Substitutions in a minibinder against dihydrofolate reductase

The target was dihydrofolate reductase from Basidiomycota.

Target sequence: MPDMKIPVPLTLIVAATSSHAIGRSSSLPWRLPKEMAYFARVTKGETRTSEDLNSATSEKDKNVVIMGRKSWEGIPDRFRPLQGRVNVVVSRQEDYNVATLADTHLANSLESCITHLQSLPTPINRVFLIGGAQLYTLGLTNPSKLYLTNRILLTRIKTDFENCDAFFPDFVKDQPGEWRRASHEELCEWVGFEVPRGDQKEKDRTGGEMVEYEFQMWIRKD

Starting binder sequence: MAKLTERDEDTKVFELDGGSTIRLIFKDDGSVSVDLYDEDGELITNKPTIEQLKEGRDALVNVNDPNAMPIAMEVEMLIKELEQ

A model of the two together, with the target as the first chain:
């Protein structure tokens, strides 16, 4: 039997424009309820209806969402922690208070987050990085013995947005030959449900314009 | 216990424990209208009070459905617009 430790796979999940924009003035440039529902379903790991998940949640390992402090603070109080998932806030503020929240933890680095998660009595399942820009960059550029980013779930926003000030790394250009785009069938198999194929159109609730996007998965080559 | 169902792309229906319903209609201008119906299916109002909206939002926060959170956030934005 192999005796070596295998790094924890990390999946980045992100919605980014063709110009790689992910934020504007500490918020998303858009509000897309259907895309947000996709994020919630994927990160919860639901392959069944929510009613089935409620009856079986104690029987399954939970997924983890890791986010920076500003991303955490961008979630209104009543919607955090993100239900049905272990939440980890990454911050160097050692006294940042999340201890009173169910299944919510503070970590000062990605490595310490992984170590802490492995010490929990409940086994964890998939681990997602959900932002922001600094954390995405760390996950993509700083491999460690404890984790390896091997998957990006990318919602490619094909509509341009002005005045964006936060960006996702251009991983195809920056890491040439390291990533392949998975087929739609591979995406559906991995997330465990039928993802809408091809270009989607959704009304942006911030400005009323139609936004085009596509659900993609990128896998790191061996 | 509140239950969310989807009528179509732009309309979400939220059934409350007592059998009354909240219908959310997502409009082209980015706004959300909310209609309240009683347990007999009769329209109570198509302009619910801020308190009624807050009750619906809070009920949605506890629903374990991937669509519940985005809908609750849209109601939250409507509440903020009405309070300013």
């Amino acid at each position: 039997m192999p005796d070596m430790k295998i790094p924890v796979p990390l999946t980045l999940i992100v919605a980014a424009t063709s110009s790689h924009a992910i934020g504007r003035s500490s918020s998303l440039p858009w509000r897309l309820p259907k895309e947000m529902a996709y994020f919630a379903r994927v990160t919860k790991g639901e392959t069944r209806t929510s009613e089935d998940l409620n009856s079986a949640t104690s029987e399954k390992d939970k997924n983890v969402v890791i986010m920076g402090r500003k991303s955490w603070e961008g979630i209104p109080d009543r919607f955090r922690p993100l239900q049905g998932r272990v939440n980890v806030v990454v911050s160097r503020q050692e006294d940042y208070n999340v201890a009173t929240l169910a299944d919510t933890h503070l970590a000062n680095s990605l490595e310490s987050c992984i170590t802490h998660l492995q010490s929990l009595p409940t086994p964890i399942n998939r681990v997602f990085l959900i932002g922001g820009a600094q954390l995405y960059t760390l996950g993509l550029t700083n491999p460690s013995k404890l984790y390896l980013t091997n998957r990006i779930l990318l919602t490619r926003i094909k509509t341009d947005f002005e005045n964006c000030d936060a960006f996702f790394p251009d991983f195809v250009k920056d890491q040439p030959g390291e990533w392949r785009r998975a087929s739609h069938e591979e995406l559906c198999e991995w997330v465990g449900f039928e993802v809408p194929r091809g270009d989607q159109k959704e009304k942006d609730r911030t400005g009323g314009e139609m936004v085009e996007y596509e659900f993609q998965m990128w896998i790191r080559k061996d | 216990m509140a239950k969310l169902t989807e009528r179509d792309e732009d309309t979400k229906v939220f059934e409350l424990d007592g059998g009354s319903t909240i219908r959310l209609i997502f409009k082209d201008d980015g706004s959300v209208s909310v209609d309240l119906y009683d347990e007999d299916g009769e329209l109570i109002t198509n302009k619910p009070t801020i308190e009624q909206l807050k009750e619906g939002r809070d009920a949605l926060v506890n629903v374990n459905d991937p669509n519940a959170m985005p809908i609750a956030m849209e109601v939250e934005m409507l509440i903020k617009e009405l309070e300013q």

Nothing was measured in a laboratory: the structures were predicted, and each effect was judged from the computed interface.

The first candidate carried D8E+D65H+M77E, and predicted affinity rose. E77 kept the methionine's contact with target R31 and added a salt bridge. In a binder loop, H65 traded the aspartate's contact with target S50 for contacts with L53 and N54, including a hydrogen bond between its backbone and that of L53. Position 8 stayed off the interface. Either set of new contacts could have contributed, and this candidate became the parent, the design on which further substitutions were made.

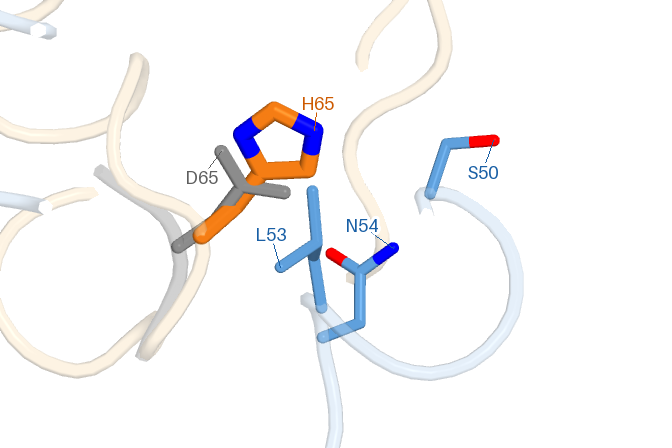
D65H with target S50, L53 and N54, showing the old side chain in gray, the new one in orange and target residues in blue. Throughout, dashed lines are the polar contacts of just the one model drawn; the discussion ignores those that don't recur across predictions.

K3R+K27D+N64D was predicted to diminish binding. Binder D64 formed a salt bridge with target K44 but lost the asparagine's hydrogen bonds, including those to the L53 and S55 backbone, perhaps because aspartate cannot donate them. Binder R3 lost contact with target N54, and binder H65 lost its bond to L53, while position 27 still only grazed target R205. The parent was kept.

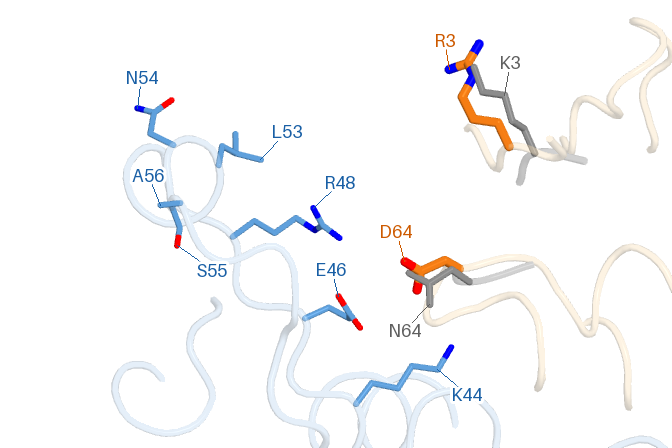
N64D and K3R with target K44, E46, R48 and L53 to A56.

R7K left predicted affinity about the same and was not retained. Neither basic side chain at this first-strand position held a contact with the target, although binder N62 gained a backbone hydrogen bond to target Q83.

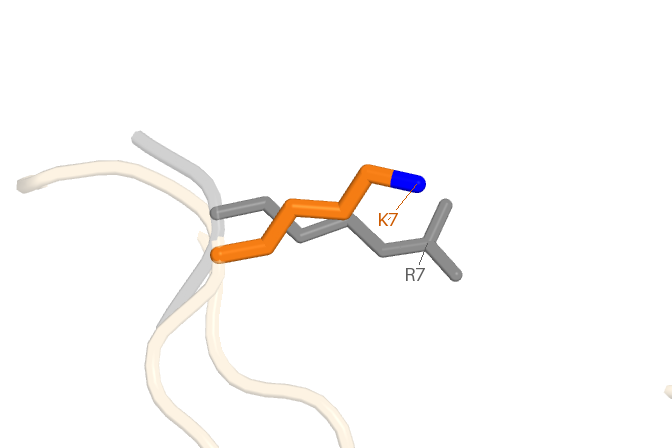
R7K, with no target residue close enough to draw.

With V61A+E74Y, the modelled interaction got much weaker. In the parent, V61 in the binder's first helix touched target F79, while E74 in the second helix lay against target R31, P33 and R205 and formed a salt bridge with R31. Alanine shortened one side chain, and tyrosine replaced the other's charge with a bulky ring. The candidate could not be placed reliably on the target, so its contacts were unknown, and it was discarded.

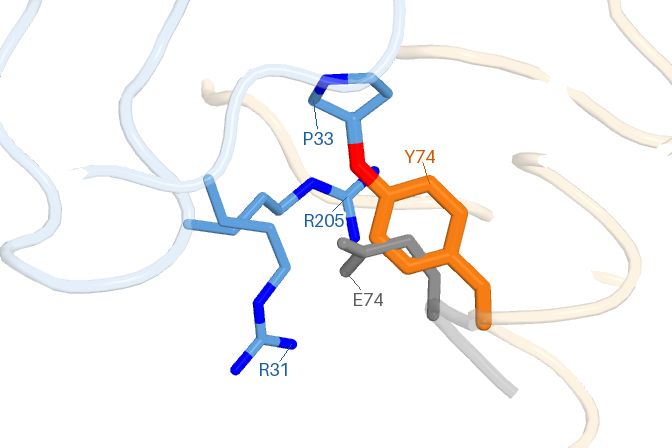
E74Y with target R31, P33 and R205.

V34K made predicted affinity fall sharply and was dropped. Binder V34, in the fourth strand, had no lasting target contact, and the lysine variant gave no trustworthy binding position. A charge here may have disrupted the binder's own hydrophobic core.

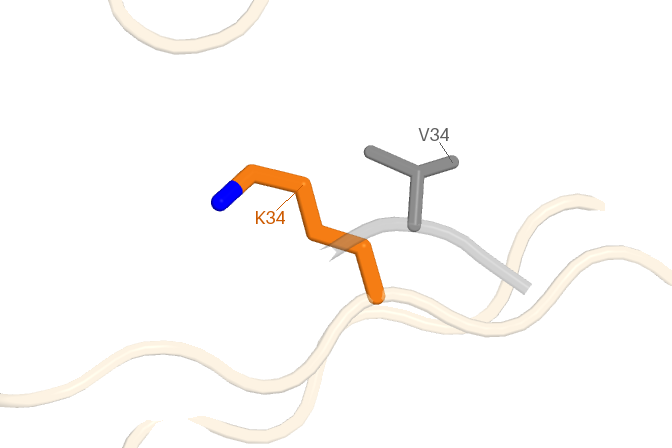
V34K, with no target residue close enough to draw.

F26L was predicted to boost binding. The binder shifted, and this third-strand position moved from target R205 to P33 and K34, where the smaller, branched leucine may have fitted better against the helix. Binder D28 replaced E9 as the salt-bridge partner of target K34, binder V61 reached target R78, and binder P66 reached target A40. Binder K3 and L4 let go of target N54. This candidate became the parent.

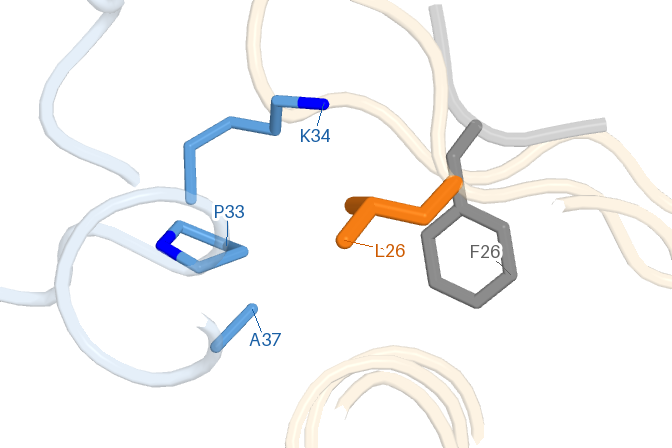
F26L with target P33, K34 and A37, with the old binder laid onto the new pose.

The predicted effect of N67Q was neutral, and it was not kept. At the start of the binder's second helix, both amides merely brushed target A37, which offers no side-chain hydrogen bond.

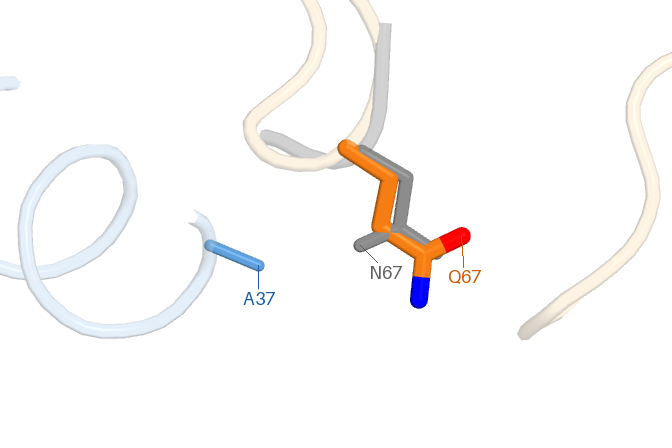
N67Q with target A37.

E74M was expected to hurt considerably. Methionine still lay against target P33 and R205 but lost both the contact and the salt bridge with R31. Binder D28 also lost its salt bridge to target K34, while binder H65 touched target L53 again. Removing an acid from between target arginines, with no new charge pair in return, was a plausible cause. The parent stood.

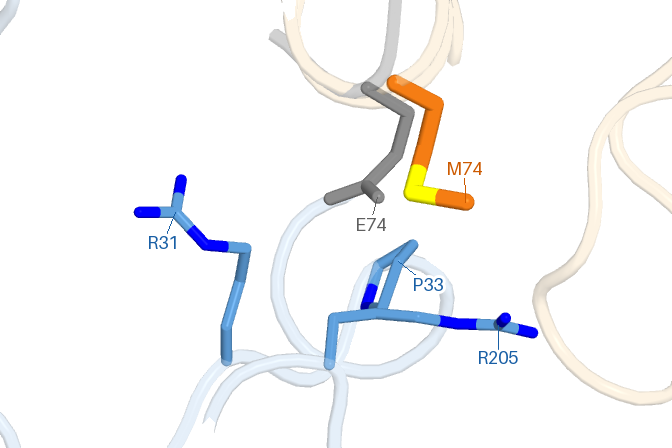
E74M with target R31, P33 and R205.

V61A alone left the modelled interaction essentially unchanged and was not adopted. Alanine kept contact with target R78 but no longer reached F79. Although the parent had since changed, this pointed to E74Y as the likelier source of the earlier paired loss.

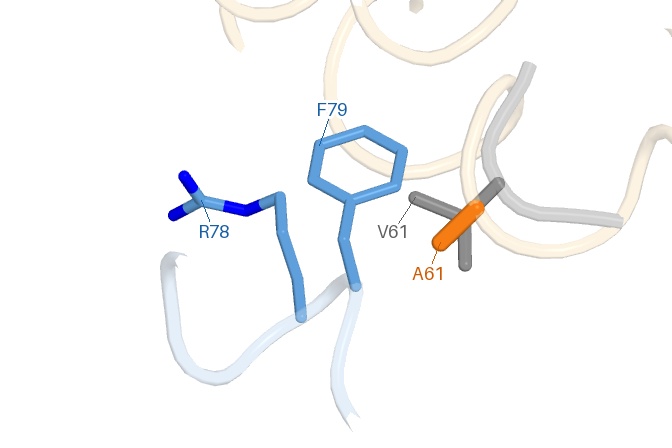
V61A with target R78 and F79.

I44L had no clear predicted effect and was set aside. It exchanged similar hydrophobic residues in a binder loop, neither of which engaged the target.

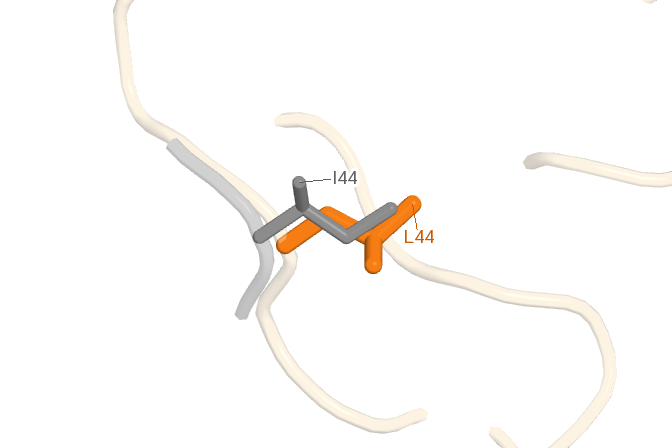
I44L, with no target residue close enough to draw.

Predicted affinity held level with R57L+V63L+E74L. Like methionine, L74 touched target P33 and R205 but lost R31. However, R57L removed a positive charge from beside target R78, binder E77 gained a salt bridge to target R205, and binder P66 reached target K44. These changes may have offset the missing acid, despite further losses between binder D58, L26 and M69 and target R78, P33 and L82, respectively. Position 63 remained only marginally in touch with target Q83. The parent was retained.

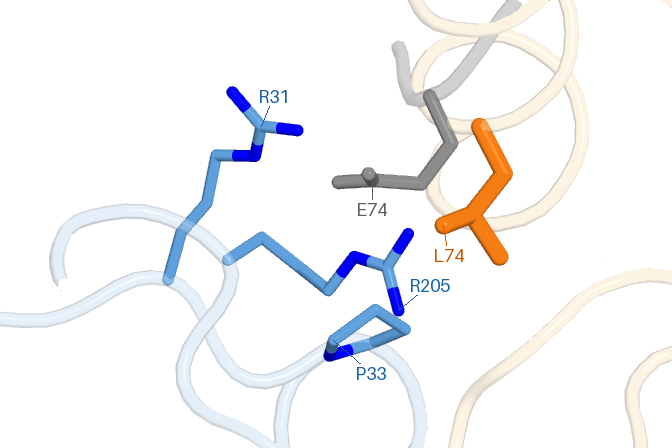
E74L with target R31, P33 and R205.

G18D+D35K+V61A was expected neither to help nor to hurt, and was not carried forward. The altered charges, in a binder loop and the fourth strand, found no target partners. Binder A61 only skimmed target R78 and Q83, again suggesting that the valine's contacts were dispensable.

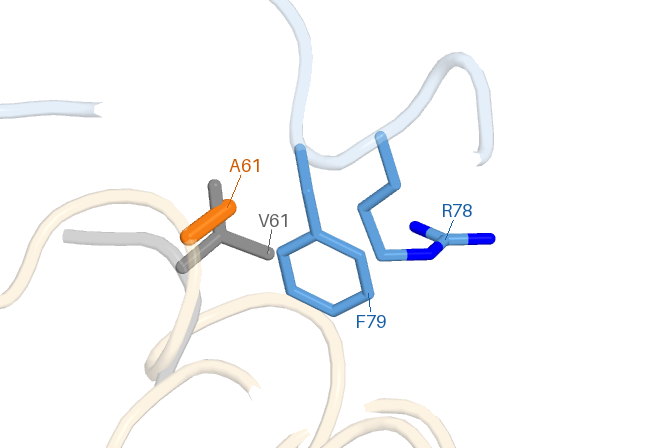
V61A with target R78 and F79.

V61L also left predicted affinity where it was. Leucine preserved the contacts with target R78 and F79 and added a backbone hydrogen bond to Q83. The position thus appeared to accept smaller and larger aliphatic residues alike, and valine stayed.

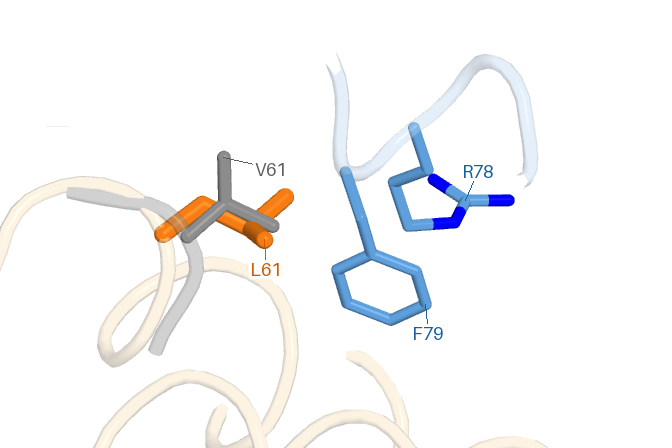
V61L with target R78 and F79.

For D58E+P66V+A72G, the predicted effect was negative. Binder E58 kept the salt bridge to target R78, and V66 kept the contacts with target A40 and R41, but G72 largely lost touch with target F79. Binder L26 lost target P33 and binder D28 lost its salt bridge to K34, though binder V61 gained a backbone bond to target Q83. Glycine may have loosened the second helix, and losing proline the preceding loop, but neither was tested alone. The candidate was rejected.

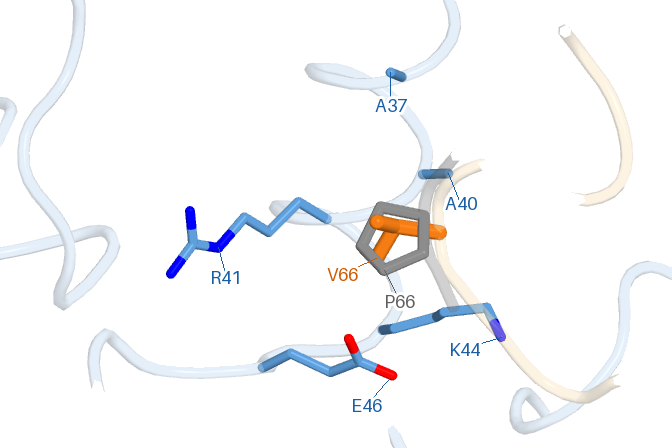
P66V with target A37, A40, R41, K44 and E46.

The modelled interaction got stronger with R7K+N67V. Binder K7 remained away from the target, and V67 brushed target A37 as lightly as asparagine had, so the contacts did not explain the gain. R7K had been neutral in an earlier parent, which hinted at a role for the nonpolar valine without establishing it. Both substitutions entered the parent.

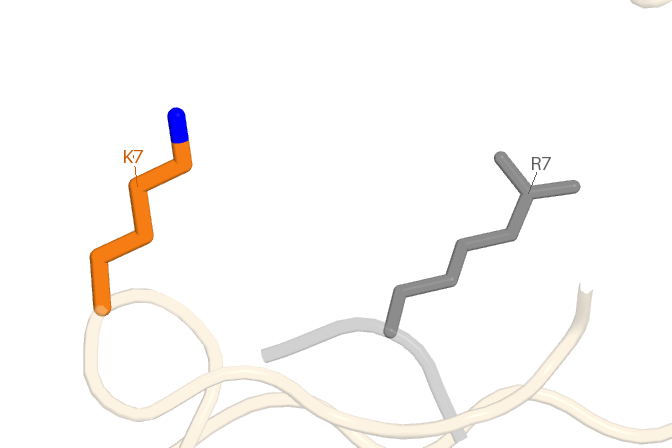
R7K, with the old binder laid onto the new pose and no target residue close enough to draw.

L4A+E77Q made little difference to predicted affinity and was not kept. Position 4 had no steady target contact, neutral Q77 drew back from target R31, and binder V61 gained a backbone bond to target Q83. In this parent, E77 touched R31 without a salt bridge, which may explain why its charge could be spared.

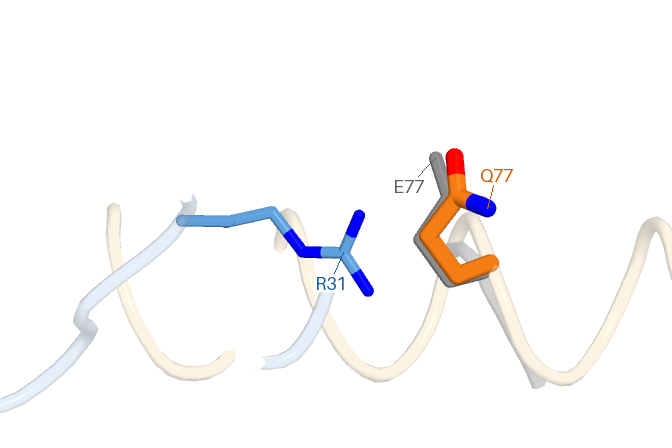
E77Q with target R31.

With E39K, the modelled interaction was about as strong as before. This charge reversal lay in a binder loop where neither residue engaged the target, and the parent was unchanged.

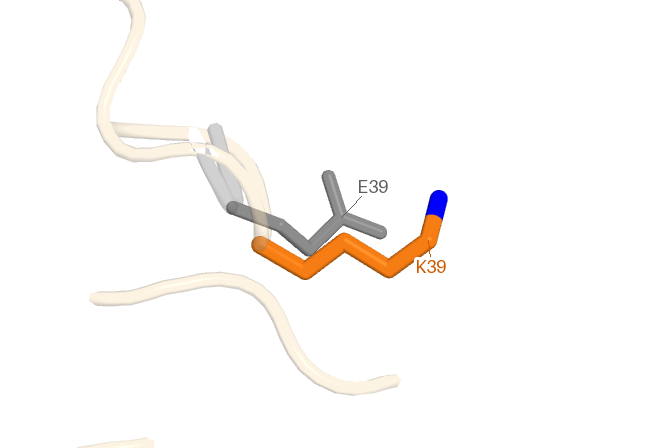
E39K, with no target residue close enough to draw.

K12L raised predicted affinity and was adopted. Neither residue at this second-strand position made a persistent target contact, but binder V61 and N64 gained backbone hydrogen bonds to target Q83. The V61 bond had also appeared in candidates that did not improve, so the cause was uncertain and probably indirect.

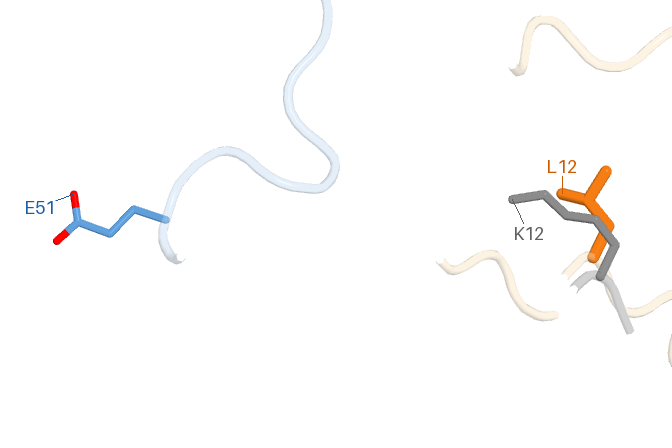
K12L with target E51.

This candidate was the best overall, carrying R7K+D8E+K12L+F26L+D65H+N67V+M77E. Its interface was modelled with confidence, and its predicted binding was far stronger than that of the starting design.

Final binder sequence: MAKLTEKEEDTLVFELDGGSTIRLILKDDGSVSVDLYDEDGELITNKPTIEQLKEGRDALVNVNHPVAMPIAMEVEELIKELEQ

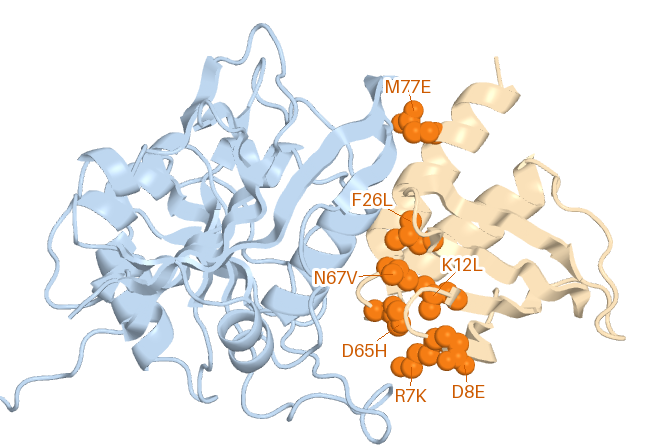
The whole final complex, with the target in pale blue, the binder in pale orange and side chains that differ from the start as orange spheres.

Overall, the predictions favored a nonpolar center bordered by acids. Binder M69, P70, A72 and M73 covered target P33, M36, A37, F79 and L82, although none was varied alone. Binder P66 lay against target A40, R41 and K44. At binder position 26, leucine beside target P33 and K34 was preferred to phenylalanine, while position 61 tolerated alanine, valine or leucine. Around this center, the target's basic residues paired with binder acids: R31 and R205 with E74, K34 with D10 and D28, R78 with D58 and E76, and R41 and R48 with E9. Binder N64 supplied hydrogen bonds to target K44 and Q83.

The predictions argued against lysine at binder position 34 and against removing the acid at 74, a loss tolerated only alongside substitutions that included removal of the like charge facing target R78. More tentatively, since they were tested only in combinations, they also disfavored aspartate at binder position 64, valine at 66 and glycine at 72.